Design review of a minibinder against Entotheonella ribonuclease VapC

Target, ribonuclease VapC from Entotheonella: MLDSDILSMYLKGDPNVTPNVSAYLSEFDYLTLSIISEYEIRRGLEYKNATTQLTQFEAFVGDNEVLAFNANACKIAARLYATLRHSGQLIADGDLLIAASALAHDCVLVTNNERHFQRVSELRVENWKR

Starting binder, 94 residues: EEEEEEEEQEELLEEVADLSQGFHRLFMRLLRRTKDPGRRRQIRALFKSFMDDVVELMRLIEAGDDDDETEARRERIMDRLERKFERAVALLRQ

In silico complex, binder last:
């Protein structure tokens, strides 16, 4: 499941991310995105009034898998919030929701922000920017 | 002068990124329509070959070298990308 940072880098042709995407797609038929990552990219494009880029992004999203933020992800997010807040280790809400969605769907989270997610011990994380 | 060079570099990077996004879409459409394992392997190989060229071209553009040999190399890679894009379009029409 791709974080918005990795997805944005791929869409820009990043030479470190792109080989990892092509290696992944040698075995799988499409990328897996979070609805939260879609939201984060879409809101930035809406703010800029980037109409052409929005059209391209909508087509890209339609060709790949977008995982919903379901009820199980909501329960996991609430548990993570309480645990991290009690320990004084709270992370940003967007990261919390993405982590919960990855756990709910039993996905590896692909991100360039490994440090943000190290506090979520059950989460499998990969960095395709490395 | 430096501003003009940065603007040209950004335009090149954006052009290659747009081409890459378009090819990703063609790849997805080709895979969805193709059930034969042998043809699917060919489509995946074309995708990897295209993306390897994208990576090489992006690295050359980001390096910013302006000598004639570097420019000629960028043009040769761009020609390869365009031919592979046309090949994917032709496959989609079959």
């Amino acid at each position: 499941m791709l974080d918005s940072d990795i997805l944005s880098m791929y869409l820009k042709g990043d030479p470190n991310v792109t080989p990892n995407v092509s290696a992944y797609l040698s075995e799988f038929d499409y990328l897996t995105l979070s609805i939260i990552s879609e939201y984060e990219i879409r809101r930035g494009l809406e703010y800029k009034n980037a109409t052409t880029q929005l059209t391209q992004f909508e087509a890209f999203v339609g060709d790949n898998e977008v995982l919903a933020f379901n009820a199980n992800a909501c329960k996991i997010a609430a548990r993570l919030y309480a645990t991290l807040r009690h320990s004084g280790q709270l992370i940003a809400d967007g990261d919390l929701l993405i982590a919960a969605s990855a756990l709910a769907h039993d996905c590896v989270l692909v991100t360039n922000n490994e440090r943000h997610f190290q506090r979520v011990s059950e989460l499998r994380v990969e960095n395709w920017k490395r | 002068e430096e501003e003009e060079e940065e603007e040209e570099q950004e335009e090149l990077l954006e052009e290659v990124a747009d081409l890459s996004q378009g090819f990703h879409r063609l790849f997805m459409r080709l895979l969805r329509r193709t059930k034969d394992p042998g043809r699917r392997r060919q489509i995946r190989a074309l995708f990897k070959s295209f993306m390897d060229d994208v990576v090489e071209l992006m690295r050359l553009i980001e390096a910013g070298d302006d000598d004639d040999e570097t420019e000629a190399r960028r043009e040769r890679i761009m020609d390869r990308l365009e031919r592979k894009f046309e090949r994917a379009v032709a496959l989609l029409r079959q």

The site comprised target helices and loops spanning Y10 to L31 and Q56 to N64. On binder helix 1, A17 and Q21 met target K12 and L11, while H24, F27 and M28 covered a largely hydrophobic patch around target Y10, L25, L31 and F60. Binder R25 and R32 paired with target D63. On helix 2, R40 and R44 paired with target D29, and F47, M51, V55, M58 and R59 followed the target from L25 back to G13.

All structures and outcomes were computed rather than measured, with effects on binding judged from the interfaces of predicted complexes. Each variant changed the binder and was compared with the reference, the best design up to that point.

1. As a result of R40Y, predicted affinity decreased sharply. R40, on helix 2, had formed a salt bridge with target D29, and the tyrosine variant could not be placed reliably on the target. A neutral ring cannot replace that charge pairing, which suggested that this acidic loop position needed a positive partner.

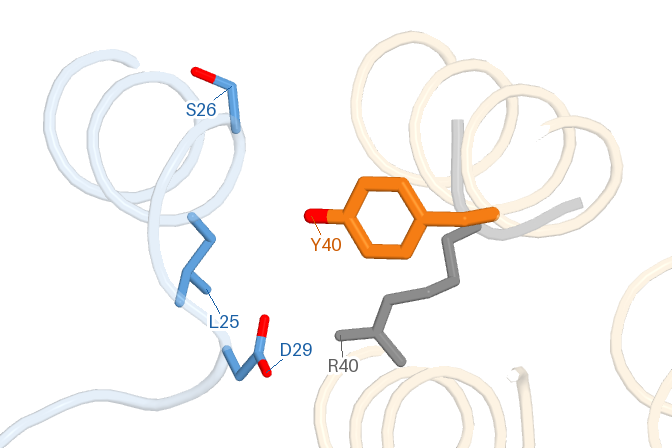
R40Y laid onto the earlier design's pose, with the old side chain gray, the new one orange and target L25, S26 and D29 blue. In every panel, a dashed line is a polar contact in that particular model; the description keeps to bonds found in a majority of the models.

2. Introduced into the binder together, R25H and R44N gave a predicted affinity that was compromised. On helix 1, H25 still touched target A59 but replaced the salt bridge to D63 with a hydrogen bond. On helix 2, R44 had paired with target D29, rested against S26 and hydrogen-bonded to the backbone of L25 and F28, whereas N44 only grazed L25 and S26. Binder H24 also lost contact with target L31. The short, neutral asparagine seemed the likelier cause, though neither change was tested alone.

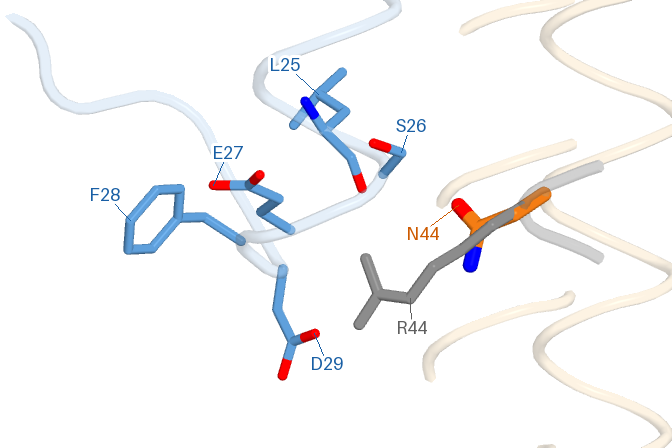
R44N beside target L25, S26, F28 and D29.

3. The modelled effect of H24V on affinity was severely detrimental. H24, on helix 1, had hydrogen-bonded to target Y10 while nestling among Y10, L31 and F60. With valine, no dependable binding arrangement emerged. Valine has no polar group for that bond and was probably too short to fill the space.

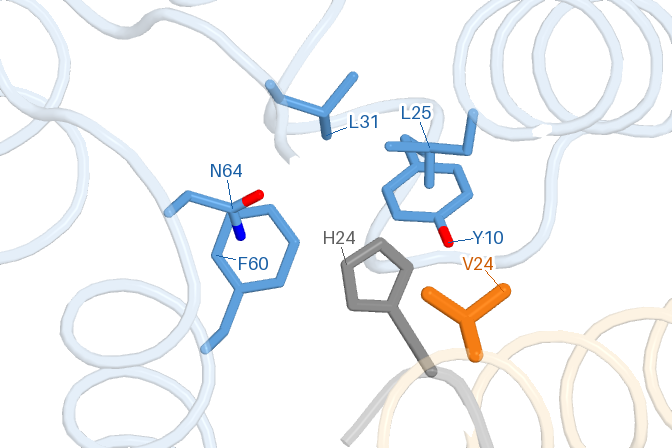
H24V near target Y10, L31 and F60.

4. Binding to the target after R44Y was, as a tentative prediction, greatly reduced. The binder's position became uncertain, so the tyrosine's contacts could not be read. A rigid, uncharged ring was presumably a poor substitute for a flexible cation that had reached both target D29 and the neighbouring backbone.

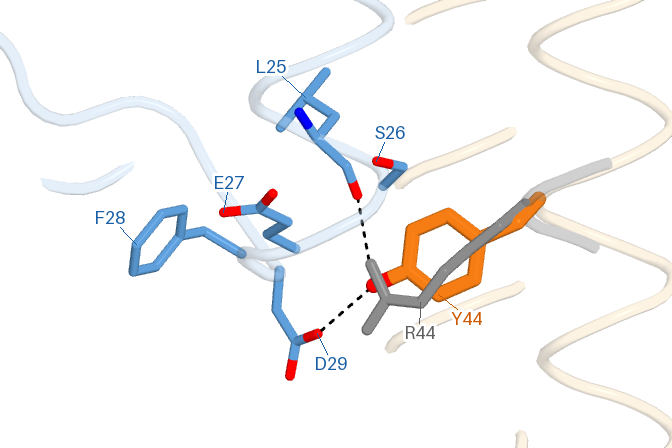
R44Y alongside target L25, S26, F28 and D29.

5. With F47L and M51A, computed binding went down steeply. These helix 2 residues had lain along a target helix, F47 against S22 and L25, and M51 against T18 and S22. The variant yielded no trustworthy complex. Shrinking both side chains probably removed too much contact surface, but their shares of the loss could not be separated.

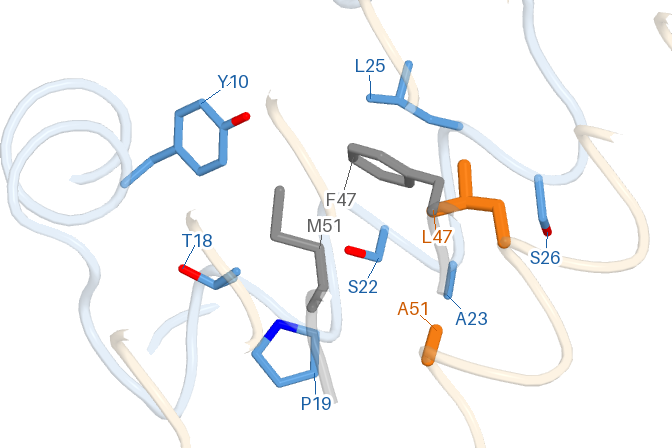
F47L and M51A facing target T18, S22 and L25.

6. The bottom line on H24F with M28I was far poorer predicted binding. Binder H24 had bonded to target Y10, and M28, a helical turn away, had spread across target L25, D29, Y30 and D63. No convincing placement was found for the variant. Phenylalanine kept a ring without its hydrogen-bonding nitrogens, and isoleucine was stiffer and more branched than methionine, so either could have been responsible.

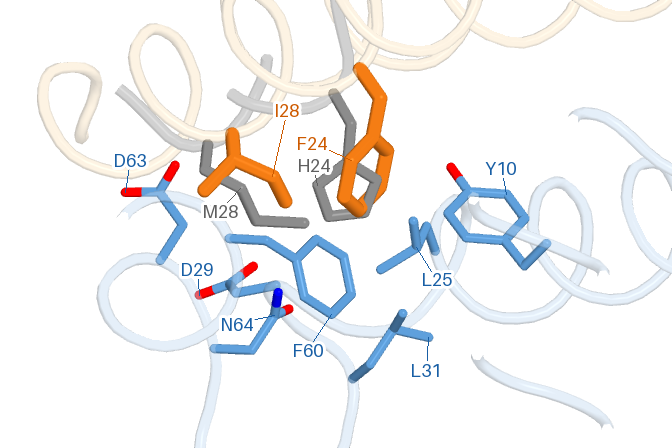
H24F and M28I with target Y10, L25, D29, F60 and D63.

7. As a result of A17F and R32I, expected affinity fell a long way. At opposite ends of helix 1's binding face, A17 had sat against target K12 and R32 had formed a salt bridge with target D63. The new complex was too uncertain to assign contacts. Crowding by the phenyl ring and loss of the charge pair were both plausible causes.

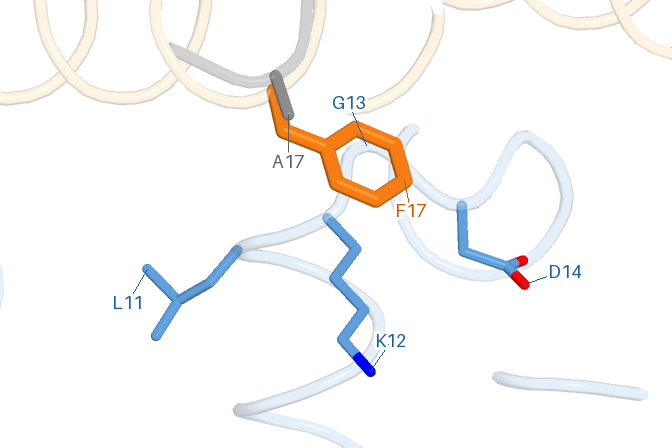
A17F laid onto the earlier design's pose, near target L11, K12 and G13.

8. Introduced into the binder, R59I gave a modelled affinity that was essentially conserved. R59, on helix 2, had leaned on target P15 and hydrogen-bonded to its backbone. Isoleucine kept only the nonpolar contact, suggesting that this peripheral bond added little. The change was not retained.

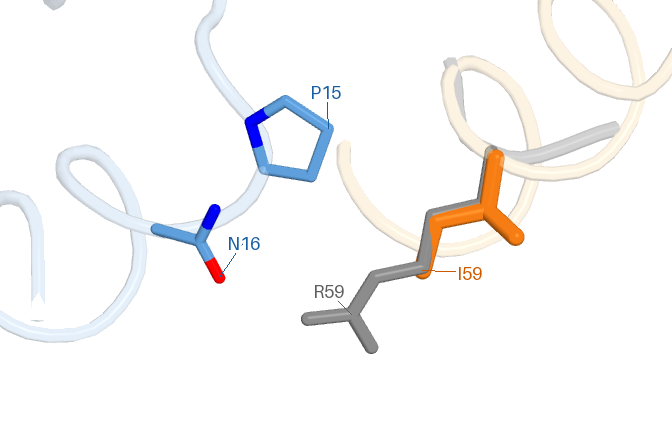
R59I next to target P15 and N16.

9. The predicted effect of F27M on affinity was strongly detrimental. F27, on helix 1, had pressed against target L25, while methionine made no lasting target contact. New hydrogen bonds from binder R44 to the target S26 backbone and from binder R59 to target N16 did not compensate. The broad, rigid ring probably covered the leucine better than a flexible chain could.

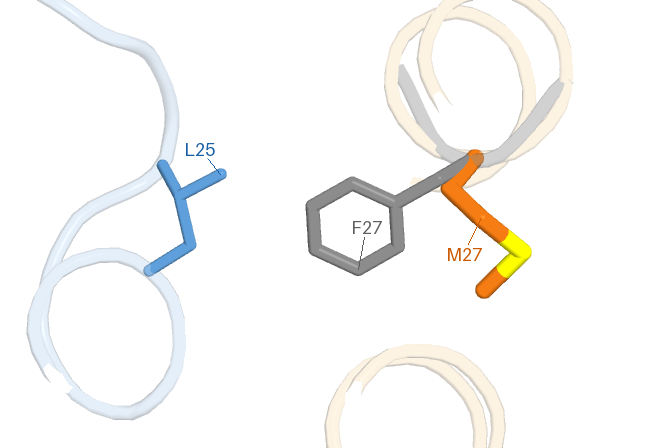
F27M opposite target L25.

10. Binding after R44K was tentatively predicted to improve, and this variant became the reference. Lysine kept the salt bridge to target D29, the bond to the F28 backbone and the contact with S26, and it rested against L25 instead of bonding to its backbone. Binder H24 lost its contact with target L31. Together with the asparagine and tyrosine results, this pointed to a need for a flexible positive side chain, although the contacts did not explain lysine's advantage over arginine.

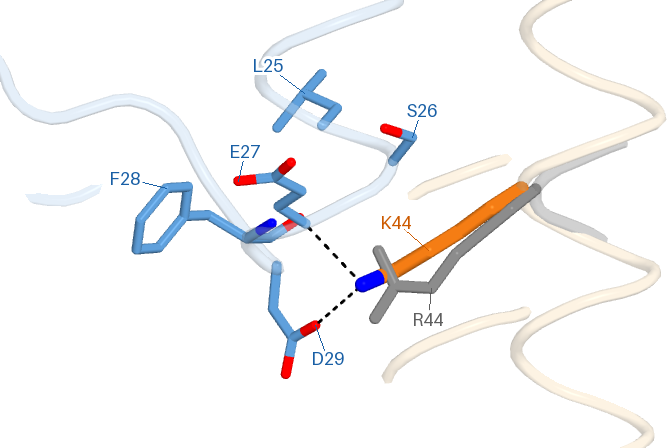
R44K with target L25, S26, F28 and D29.

11. What happened with R32L was that computed binding went down. In the reference, R32 lay against target D63, forming a salt bridge and a hydrogen bond to its backbone. Leucine had no persistent contact with the target, probably because it lacked both the reach and the charge.

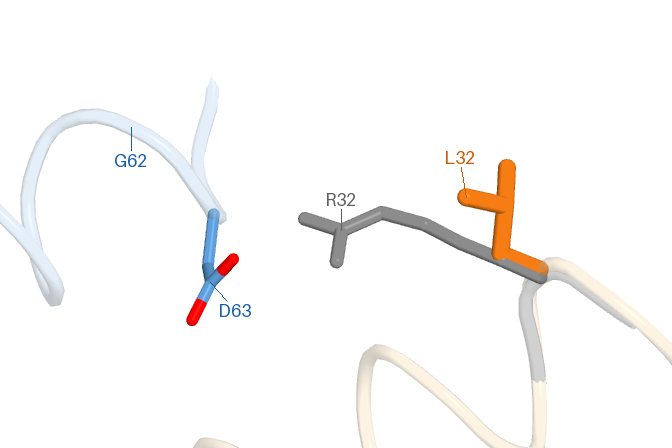
R32L near target G62 and D63.

12. The bottom line on R25H with V55A was improved predicted binding, and both joined R44K in the reference. Binder R25, which by then touched only target A59, gave way to a histidine that lay against target D63 and hydrogen-bonded to it. On helix 2, A55 kept valine's contacts with target P15 and P19 but lost T18, while binder M51 regained contact with target S22. The new bond or a closer seating of helix 2 may have helped, but neither change was isolated. R25H had also appeared in variant 2, where R44N may have masked any benefit.

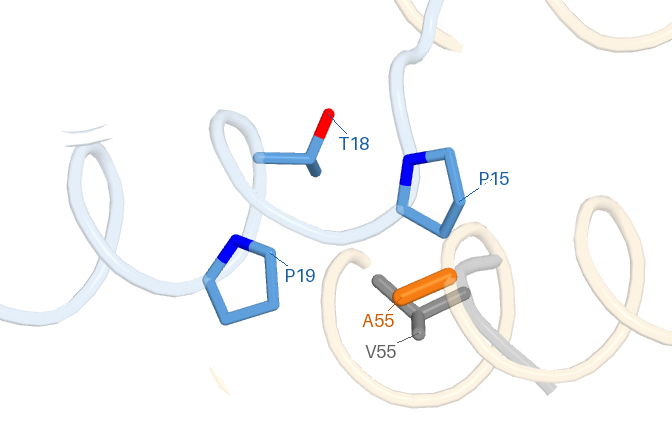
V55A beside target P15, T18 and P19.

13. After R93N, predicted affinity held. Neither arginine nor asparagine at this helix 3 position maintained contact with the target, which likely explained the indifference. The reference was kept.

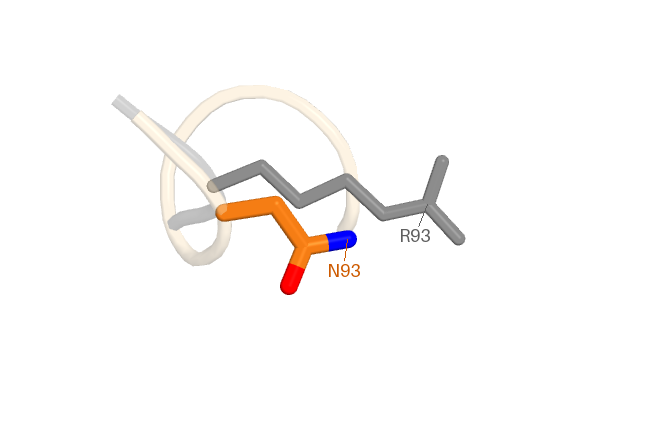
R93N, with no target residue close enough to be drawn.

14. Introduced into the binder, K48V left expected affinity about the same. Both side chains touched target S22 from helix 2, so the lysine's charge appeared unnecessary there. The change was not carried forward.

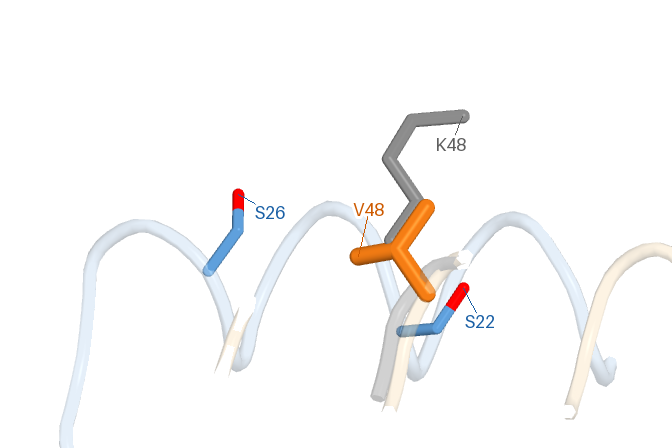
K48V near target S22 and S26.

15. No appreciable effect on affinity was expected from D18N. On helix 1, D18 had only brushed target Q56, and asparagine formed a hydrogen bond with it. Such a bond at the rim may do little more than replace one to water. The reference retained D18.

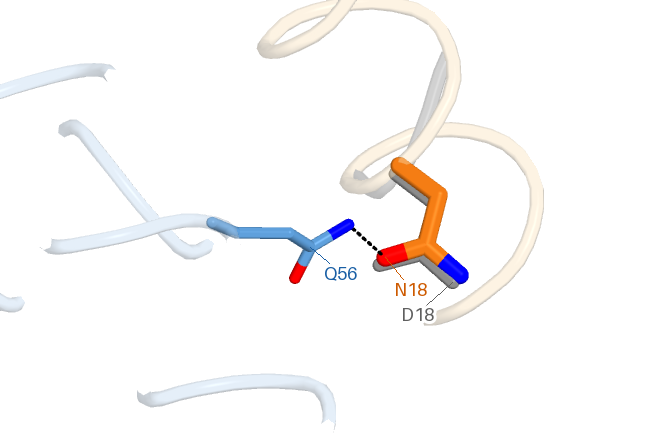
D18N beside target Q56.

16. Binding after L91I was tentatively predicted to be unchanged. This swap between similar hydrophobic residues lay on helix 3, and neither engaged the target consistently. It was not adopted.

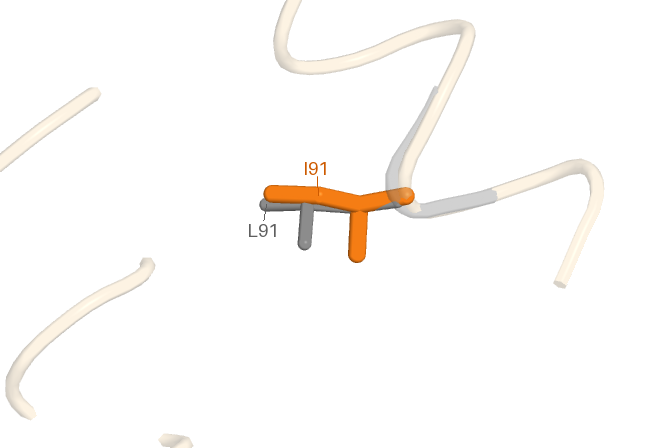
L91I, with no target residue near enough to show.

The best design overall was variant 12, carrying R25H, R44K and V55A. It was predicted to bind better than the starting binder, with a confidently modelled interface.

Final binder: EEEEEEEEQEELLEEVADLSQGFHHLFMRLLRRTKDPGRRRQIKALFKSFMDDVAELMRLIEAGDDDDETEARRERIMDRLERKFERAVALLRQ

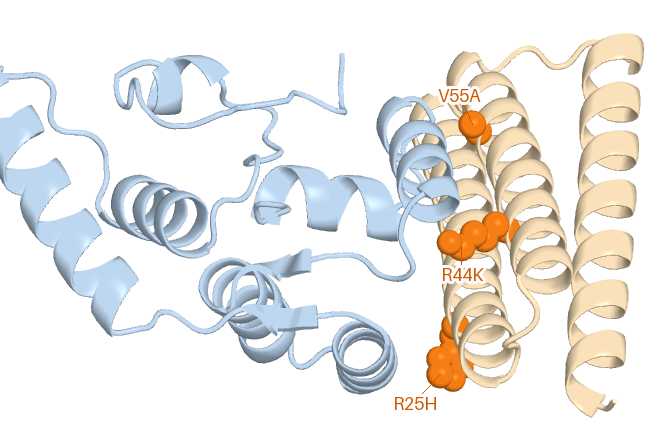
The final complex, with the target pale blue, the binder pale orange and the side chains changed by R25H, R44K and V55A as orange spheres.

The predictions favored a binder whose first two helices covered the target's hydrophobic patch and set positive charges beside its aspartates. At the centre, they favored histidine at binder position 24 for target Y10 and F60, and phenylalanine at 27 for target L25. At the acidic edges, they favored arginine at 40 and lysine at 44 for target D29, and arginine at 32 for target D63. Support for binder M28, F47 and M51, a small residue at 17, and H25 with A55 came only from paired changes.

Binder positions 18, 48, 59, 91 and 93 tolerated the substitutions tried, without predicted gain. The changes to avoid, on these predictions, were neutralizing positions 32, 40 or 44, replacing the rings at 24 or 27 with aliphatic chains, and shrinking 47 and 51 together.